# Fitting a nanobody to a DUF1499 protein

This site poses a mixed chemical problem: its strands and loops set oily side chains among acids and arginines, so a binder must cover nonpolar surface while accommodating both kinds of charge. The target is a DUF1499 domain-containing protein from Thermoactinomycetaceae, possibly one domain of it. All structures and outcomes here are computed, not measured.

Target: MSGMKRFFSGITETGEHAAETDLKTHYYRARAAEAGERLLQLPKQNPSFKLIHYDQERGEVMFEYKNALGLTHDIVVTIFSITPIRSAVDIHAAIRGRIFDFGWNRKIVRLIYAHLNQTLTTESGA

Starting nanobody: DVQLQASGGGSVQAGGSLRLSCVASQNISTFPLLGWYRQVPGSQRERVALIILESIAYAGSVEGRFTISRDNAKNSIYLQMNNLKPEDSAVYYCRALRGRSYWGQGTQVTVSS

Backbone model:
Amino acid sequence: MSGMKRFFSGITETGEHAAETDLKTHYYRARAAEAGERLLQLPKQNPSFKLIHYDQERGEVMFEYKNALGLTHDIVVTIFSITPIRSAVDIHAAIRGRIFDFGWNRKIVRLIYAHLNQTLTTESGA
Amino acid sequence: DVQLQASGGGSVQAGGSLRLSCVASQNISTFPLLGWYRQVPGSQRERVALIILESIAYAGSVEGRFTISRDNAKNSIYLQMNNLKPEDSAVYYCRALRGRSYWGQGTQVTVSS
């Protein structure tokens, strides 16, 4: 018998107080619109991502991600203007269908932040 | 600006049921994240149930007992809580995210053994 359910296994969320460093909110020296535009390029770099919607005024970028088993993840990236030249980025990733997430959500978060880290200047947290 | 009004809390014996409601002041059909959180005094607010785009997830401690749903026509988010336990006692907050997070004022749930 398997104890598969323990915690919030289908969703991974970043935040200021996340226990793991790679799940903490990331900060960038960039306008929110610039960060959003960099995220729009992610599907060209990684075709597993599909852009669903970008709301520039609200700082929201929404993706679907197809994992190696063909399962779909829903992703919301939120971009907060801290100052006119400084932004914070948080990510919510969820596996569709109430399926156990075998670490794919965290990998997706790392892929998104890696893309931003390569295309923008990172900064310390607020 | 979005206002959320939470209701439906109360006192109930263990094993009982409650249905929480959260009414938004605007159309919720386009919100990418809707959810319920809870907080006990002295602890951080914790996730209970979330709708993220087409995905739904629950905390492991409530899986199979709680059901999150939405009614876009009524701009409402619901949490059906069955088989309640004393450890479910908390203030429950609804959340809606669009650009920024909006939070309800909270509704108290108290489960006595």
């Amino acid at each position: 018998m398997s104890g598969m359910k323990r915690f919030f296994s289908g969703i991974t969320e970043t935040g200021e107080h996340a226990a793991e460093t790679d799940l903490k909110t990331h900060y960038y020296r960039a306008r929110a619109a610039e960060a959003g535009e960099r995220l729009l390029q992610l599907p060209k770099q990684n075709p597993s991502f599909k852009l669903i919607h970008y709301d520039q005024e609200r700082g929201e970028v929404m993706f679907e991600y197809k994992n190696a088993l063909g399962l779909t993840h829903d992703i919301v990236v939120t971009i907060f203007s801290i100052t006119p030249i400084r932004s914070a980025v948080d990510i919510h990733a969820a596996i569709r269908g109430r399926i156990f997430d075998f670490g794919w959500n965290r990998k997706i978060v790392r892929l998104i932040y890696a893309h931003l880290n390569q295309t923008l200047t990172t900064e310390s947290g607020a | 600006d979005v206002q959320l009004q939470a209701s439906g809390g109360g006192s109930v014996q263990a094993g009982g049921s409650l249905r929480l409601s959260c009414v938004a002041s605007q159309n919720i059909s386009t919100f990418p994240l809707l959810g319920w959180y809870r907080q006990v005094p002295g602890s951080q607010r914790e996730r209970v149930a979330l709708i993220i785009l087409e995905s739904i997830a629950y905390a492991g401690s409530v899986e199979g007992r709680f059901t999150i749903s939405r009614d876009n026509a009524k701009n409402s988010i619901y949490l059906q809580m069955n088989n309640l336990k004393p450890e479910d006692s908390a203030v429950y907050y609804c959340r809606a995210l669009r650009g920024r997070s909006y939070w309800g004022q909270g509704t108290q749930v108290t489960v006595s053994s």

Numbering is sequential along each chain, with no antibody scheme. Mutations always belong to the binder and are made on the current lead, the best design so far.

## The loops facing the target's Glu60 and Asp74

Trial 1. Would you keep or drop Pro32→Arg with Ser55→Leu?

Prediction: drop it; binding suffers badly. No reliable complex emerges. In the current lead, CDR1's Pro32 rests on the target's Glu60, Met62 and Val76, while CDR2's Ser55 hydrogen-bonds to its Asp74 and Arg96 backbone. Leucine lacks serine's hydroxyl and arginine is far longer than proline, so either could be responsible.

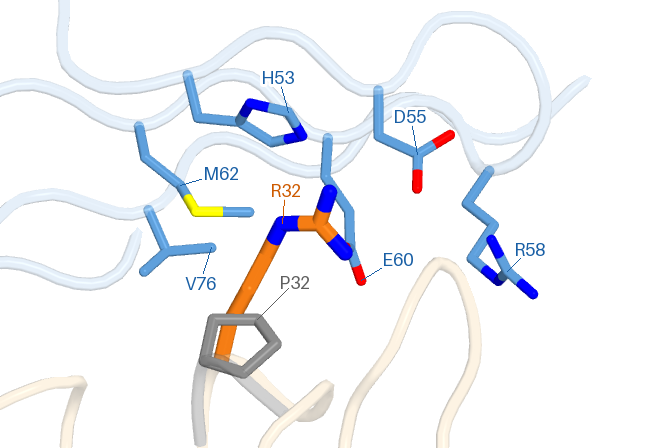
Pro32→Arg, overlaid on the earlier pose near Glu60, Met62 and Val76, with the old side chain gray, the new orange and target residues blue. In every panel, a dashed line is a polar contact in that particular model; a bond that most other predictions lack is treated as absent in the text.

Trial 2. How does Gly99→Asp affect complex formation?

Prediction: it is strongly disfavoured, with no dependable pose. The backbone of Gly99, in CDR3, hydrogen-bonds to the target's Glu60. Aspartate may crowd this spot and repel that acid.

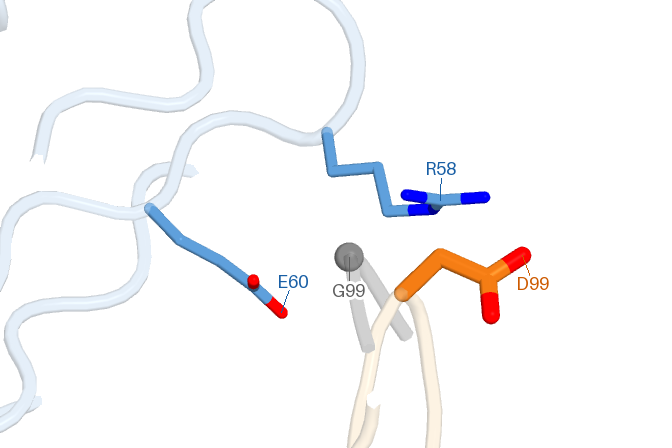
Gly99→Asp beside target Arg58 and Glu60.

Trial 3. How does binding shift, if at all, with Arg95→Glu and Gly99→Tyr?

Prediction: sharply downward. The placement becomes uncertain. Glutamate reverses the charge that forms a salt bridge with the target's Glu13, while tyrosine puts a ring where there was no side chain.

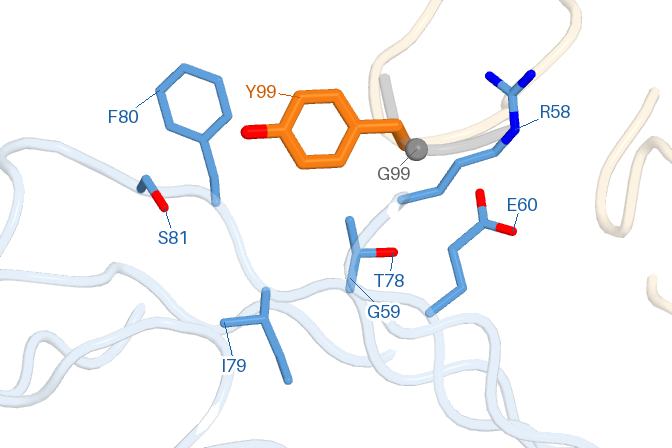
Gly99→Tyr near target Glu60, Thr78 and Phe80.

Trial 4. With Gly99→Tyr alone, would binding get stronger?

Prediction: no, it would weaken greatly. Tyrosine is enough to unsettle the pose. Since acidic and neutral replacements both fare badly, glycine's small size or backbone freedom probably matters.

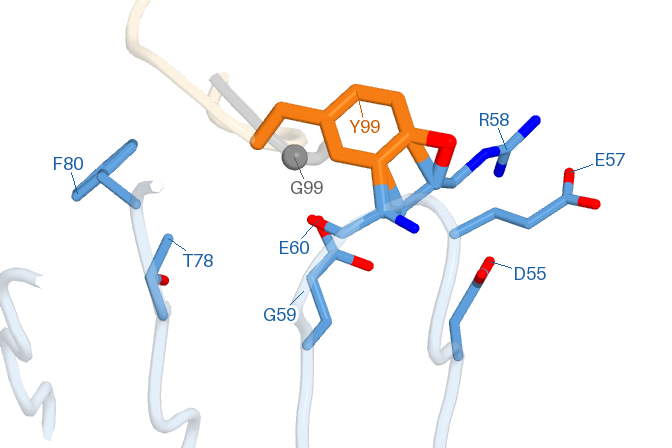
Gly99→Tyr among target Arg58, Glu60 and Phe80.

## CDR2, its neighbours and the target's strands

Trial 5. Would you keep or drop Glu54→Ala?

Prediction: either way; binding hardly shifts. The current lead stays. Alanine touches the target's Arg96 as glutamate does, suggesting that this CDR2 acid adds little despite the opposite charge nearby.

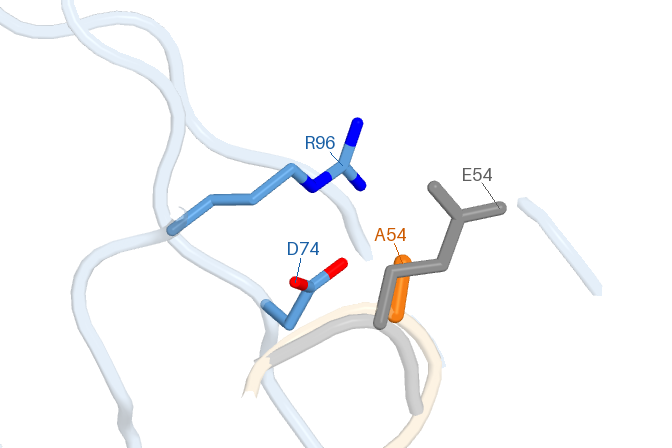
Glu54→Ala beside target Asp74 and Arg96.

Trial 6. How do Ile52→Leu and Leu97→Tyr affect complex formation?

Prediction: it is favoured, and both mutations enter the current lead. Position 52 moves from the target's Ile11 and Ala94 to its His92, Ala93 and Ala94, while position 97 leaves Thr78 for His92. Leucine branches farther from the backbone than isoleucine, and tyrosine offers a flat ring, so both may suit this strand; neither can be credited alone.

The binder's framework Arg47 also gains hydrogen bonds to the target backbone at Phe8 and Ile11, while Gly99 loses its bond to Glu60.

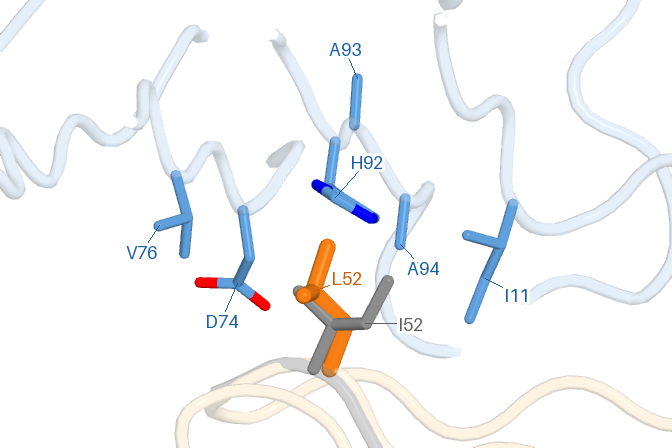
Ile52→Leu near target Ile11, His92, Ala93 and Ala94.

Trial 7. How does binding shift with Thr30→Ile?

Prediction: downward. CDR1's Thr30 only grazes the target's Arg58, and isoleucine makes no lasting contact. The contacts explain little, though an exposed position may prefer a polar group.

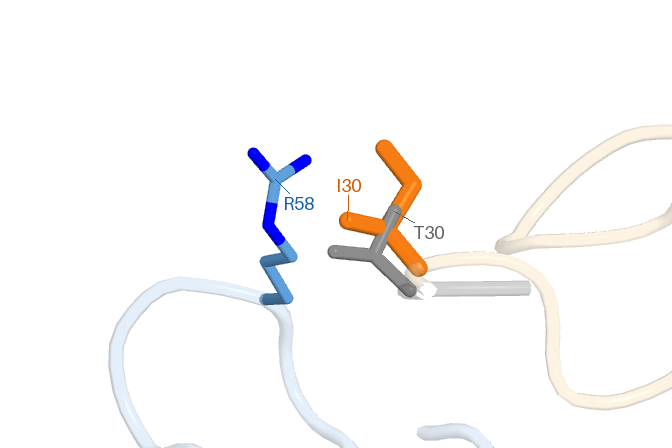
Thr30→Ile near target Arg58.

Trial 8. With Ser55→Ile, would binding get stronger?

Prediction: no, it would weaken severely. No convincing pose remains. Serine lies against the target's Ala94 and bonds to Asp74 through both backbone and side chain. Isoleucine removes the hydroxyl and adds bulk, probably leaving that acid poorly partnered.

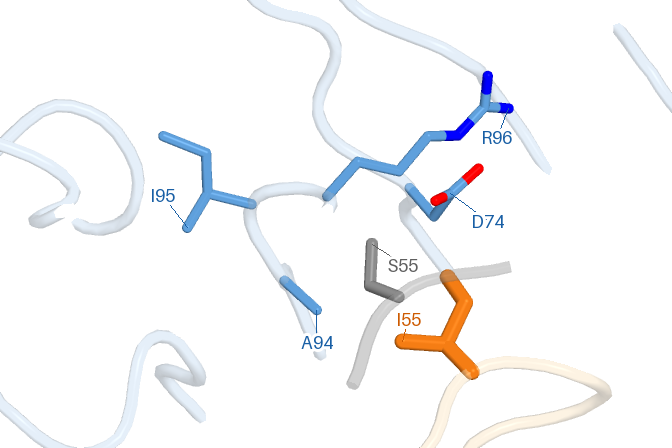
Ser55→Ile beside target Asp74, Ala94 and Arg96.

Trial 9. Would you keep or drop Leu53→Pro with Gly99→Val?

Prediction: drop it; binding suffers heavily. The complex cannot be placed reliably. Leu53 covers the target's Met62, Asp74 and Val76, and proline could shrink that cover and distort CDR2. Gly99 now only brushes the target, but valine may again deny it room or flexibility.

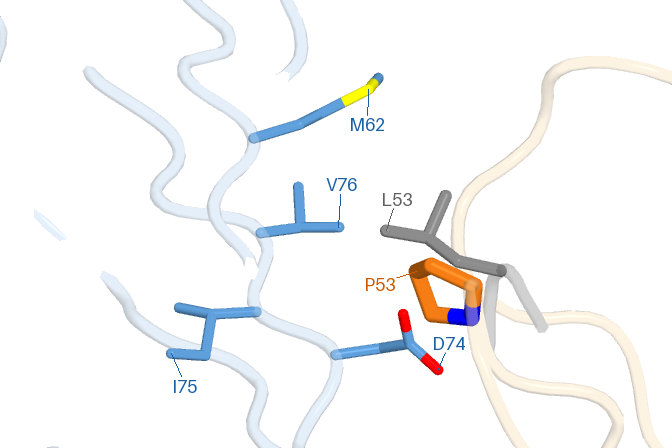
Leu53→Pro, overlaid on the earlier pose near target Met62, Asp74 and Val76.

## The patch around the target's His92 and Ile11

Trial 10. How do Leu52→Tyr and Tyr97→Arg affect complex formation?

Prediction: it is strongly disfavoured, leaving no trustworthy pose. Both original residues touch the target's His92. A ring at 52 may be too large, and arginine at 97 replaces an aromatic face with a flexible charge.

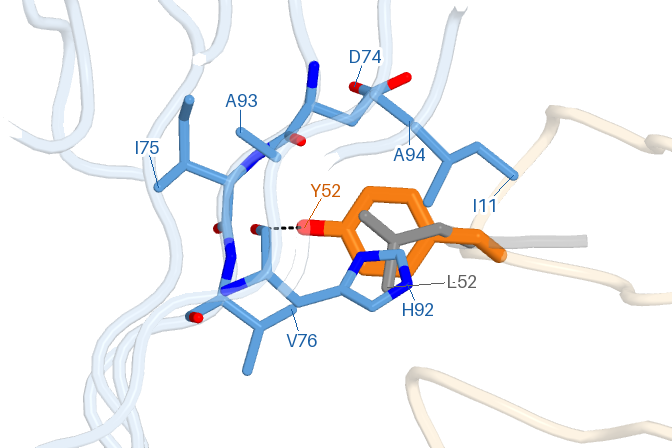
Leu52→Tyr near target His92, Ala93 and Ala94.

Trial 11. How does binding shift with Leu52→Arg and Tyr97→Arg?

Prediction: steeply downward. The pose is again unresolved. Burying charge against the target's Ala93 and Ala94 could be costly, but Tyr97→Arg is shared with the previous trial and might explain both results.

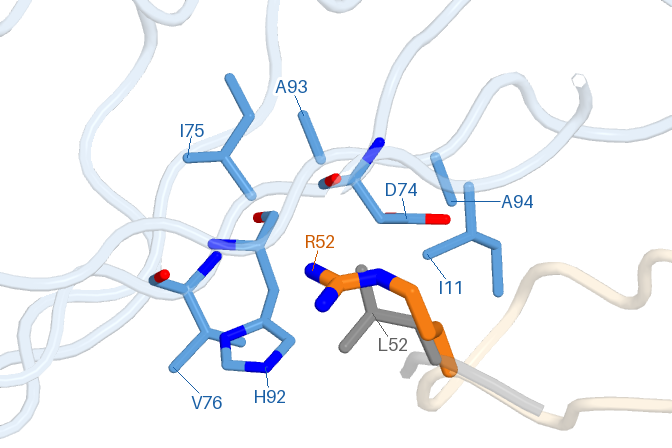
Leu52→Arg, overlaid on the earlier pose near target Ile11, His92 and Ala94.

Trial 12. With Leu50→Trp, would binding get stronger?

Prediction: no, it would weaken greatly. Leucine, in CDR2, meets the target's Phe8 and Ile11; tryptophan meets Gly10 and Ile11 instead. The binder's Arg47 loses both hydrogen bonds to the target backbone, suggesting that the large ring disturbs the fit around it.

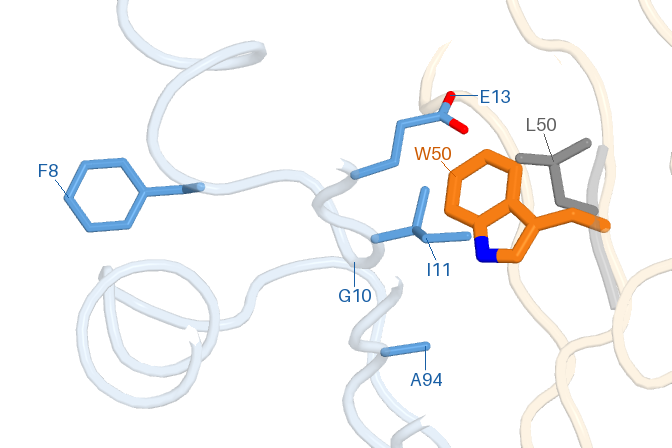
Leu50→Trp among target Phe8, Gly10 and Ile11.

## The charged rim

Trial 13. Would you keep or drop Glu54→Arg?

Prediction: keep it; binding improves. This becomes the current lead. Arginine preserves the contact with the target's Arg96 but brings two positive charges together, so the contacts do not explain the gain. Attraction to nearby target acids such as Asp74 is one possibility, although no new salt bridge appears.

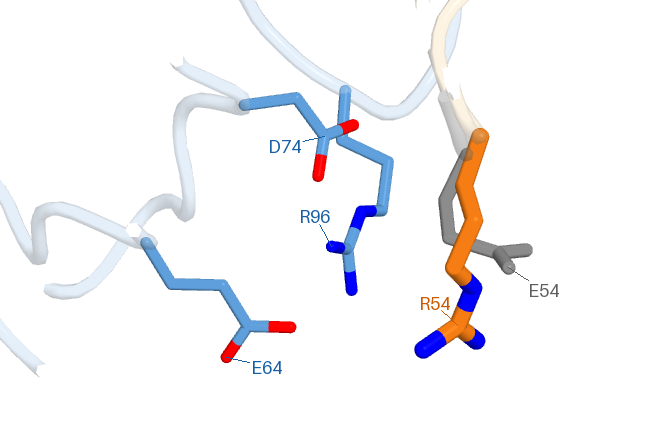
Glu54→Arg near target Glu64, Asp74 and Arg96.

Trial 14. How do Leu50→Ile and Arg95→His affect complex formation?

Prediction: it is disfavoured. Isoleucine keeps the target's Ile11 but loses Phe8. Histidine, shorter and usually neutral, gives up the salt bridge to its Glu13. The binder's Arg47 picks up a bridge to that acid while losing its bond to Ile11, apparently too little to compensate.

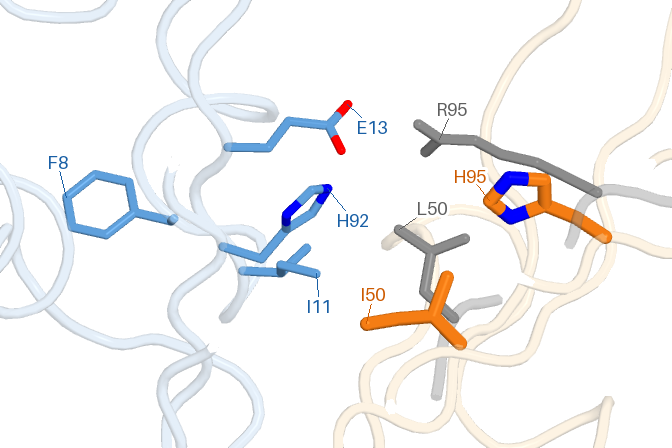
Leu50→Ile and Arg95→His near target Phe8, Ile11 and Glu13.

Trial 15. How does binding shift with Arg98→Glu?

Prediction: downward. The binder's Arg98, in CDR3, lies against the target's Arg58 despite their like charges. Glutamate forms a salt bridge there but also approaches the target's Glu60, whose repulsion may outweigh it.

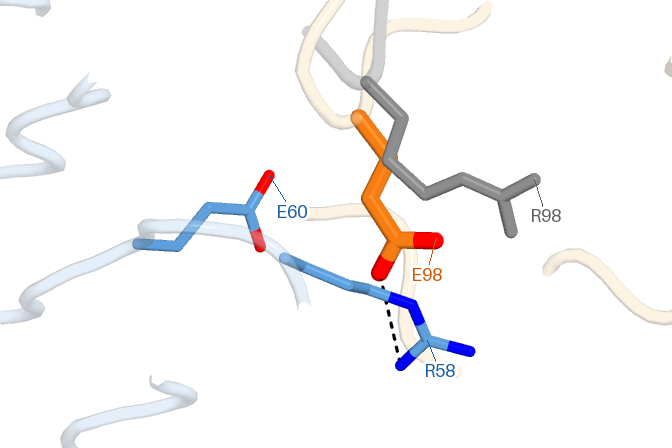
Arg98→Glu with target Arg58 and Glu60.

Trial 16. With Leu52→Phe and Ser55→Arg, would binding get stronger?

Prediction: no, it would weaken drastically. No credible pose is found. Arginine could in principle pair with the target's Asp74, but may not fit where serine sits, and phenylalanine may crowd the target's Ala94. Their effects cannot be separated.

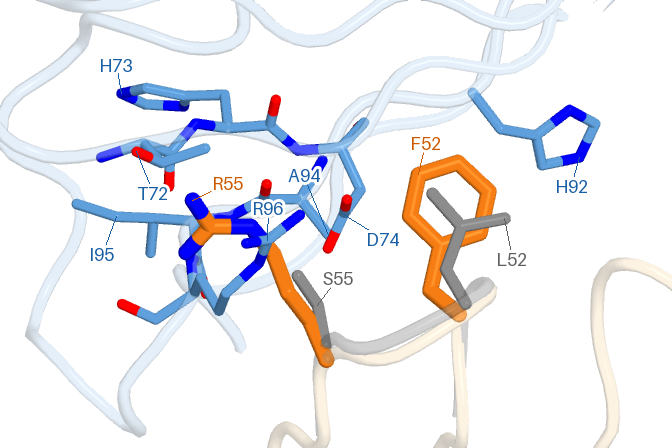
Leu52→Phe and Ser55→Arg, overlaid on the earlier pose near target Asp74, His92 and Ala94.

Trial 17. Would you keep or drop Tyr58→Phe?

Prediction: either way; binding barely changes. The current lead retains tyrosine. Both rings lie against the target's Arg98, so the hydroxyl seems dispensable at this CDR2 position.

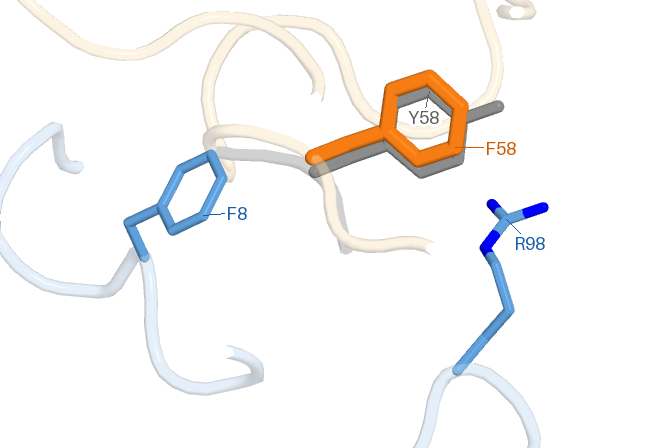
Tyr58→Phe near target Phe8 and Arg98.

Trial 18. How do Arg54→Gly and Arg95→Lys affect complex formation?

Prediction: it is strongly disfavoured. Glycine scarcely reaches the target's Arg96 and may loosen CDR2. Lysine preserves the bridge to the target's Glu13, which also gains a hydrogen bond from the binder's Tyr37. These modest contact changes do not account for so large a loss.

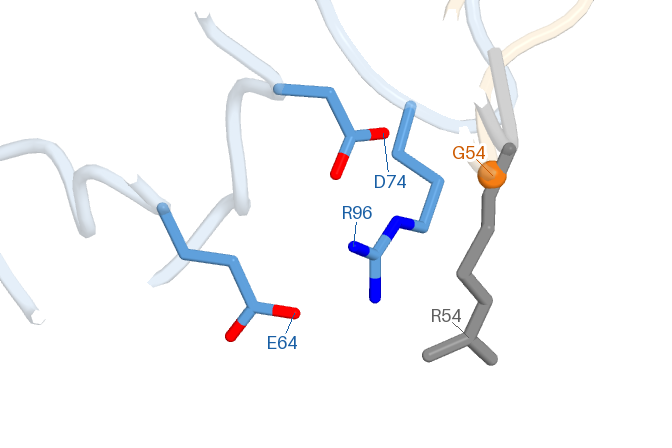
Arg54→Gly near target Glu64, Asp74 and Arg96.

Trial 19. How does binding shift with Arg98→Phe?

Prediction: downward. Phenylalanine touches the target's Asp55, Arg58 and Glu60, and its backbone bonds to Arg58, yet the broader contact does not help. With glutamate also faring worse, this partly acidic patch may prefer a positive charge.

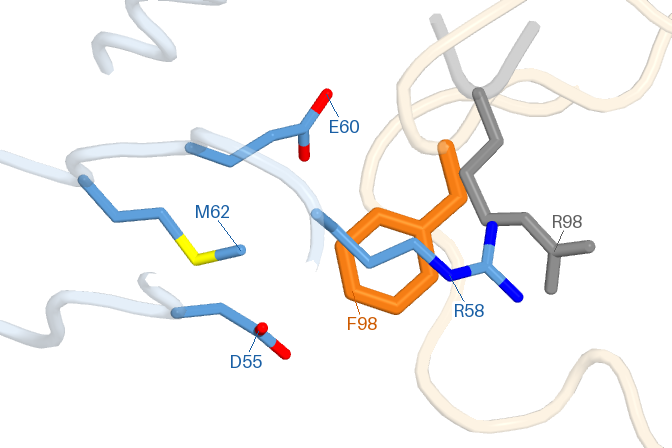
Arg98→Phe among target Asp55, Arg58 and Glu60.

## The whole interface

The best design carries Ile52→Leu, Glu54→Arg and Leu97→Tyr. It is predicted to bind much better than the starting nanobody, with a confidently modelled interface.

Final nanobody: DVQLQASGGGSVQAGGSLRLSCVASQNISTFPLLGWYRQVPGSQRERVALILLRSIAYAGSVEGRFTISRDNAKNSIYLQMNNLKPEDSAVYYCRAYRGRSYWGQGTQVTVSS

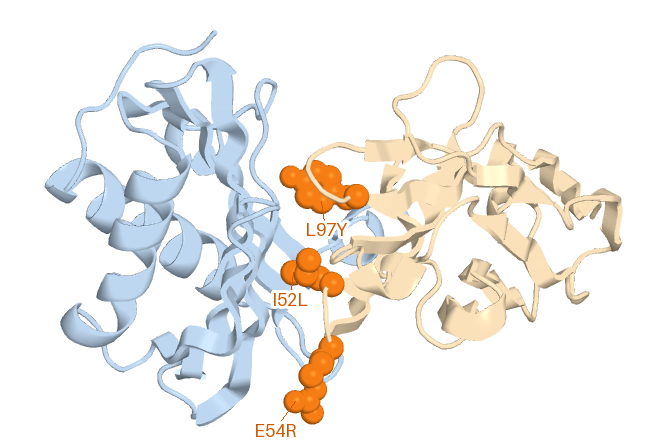
The final complex, with the target pale blue, the binder pale orange and side chains that differ from the start as orange spheres.

The predictions favor moderately sized nonpolar side chains in CDR2: Leu50 on the target's Phe8 and Ile11, Leu52 along His92 to Ala94, and Leu53 over Met62 and Val76. The binder's Tyr97 accompanies Leu52 at His92, though their support comes as a pair. Binder position 55 favors small, hydrogen-bonding serine at the target's Asp74, and position 99 favors glycine.

Around the rim, the models place the binder's Arg47 against the target backbone, its Arg95 against Glu13 and its Glu63 against the target's Arg98, where either tested ring serves at binder position 58. They favor arginine at binder positions 54 and 98, even beside target arginines.

The predictions argue against bulk at binder positions 50, 55 and 99, isoleucine at 30, and choosing a charge to suit one target residue while ignoring its neighbours.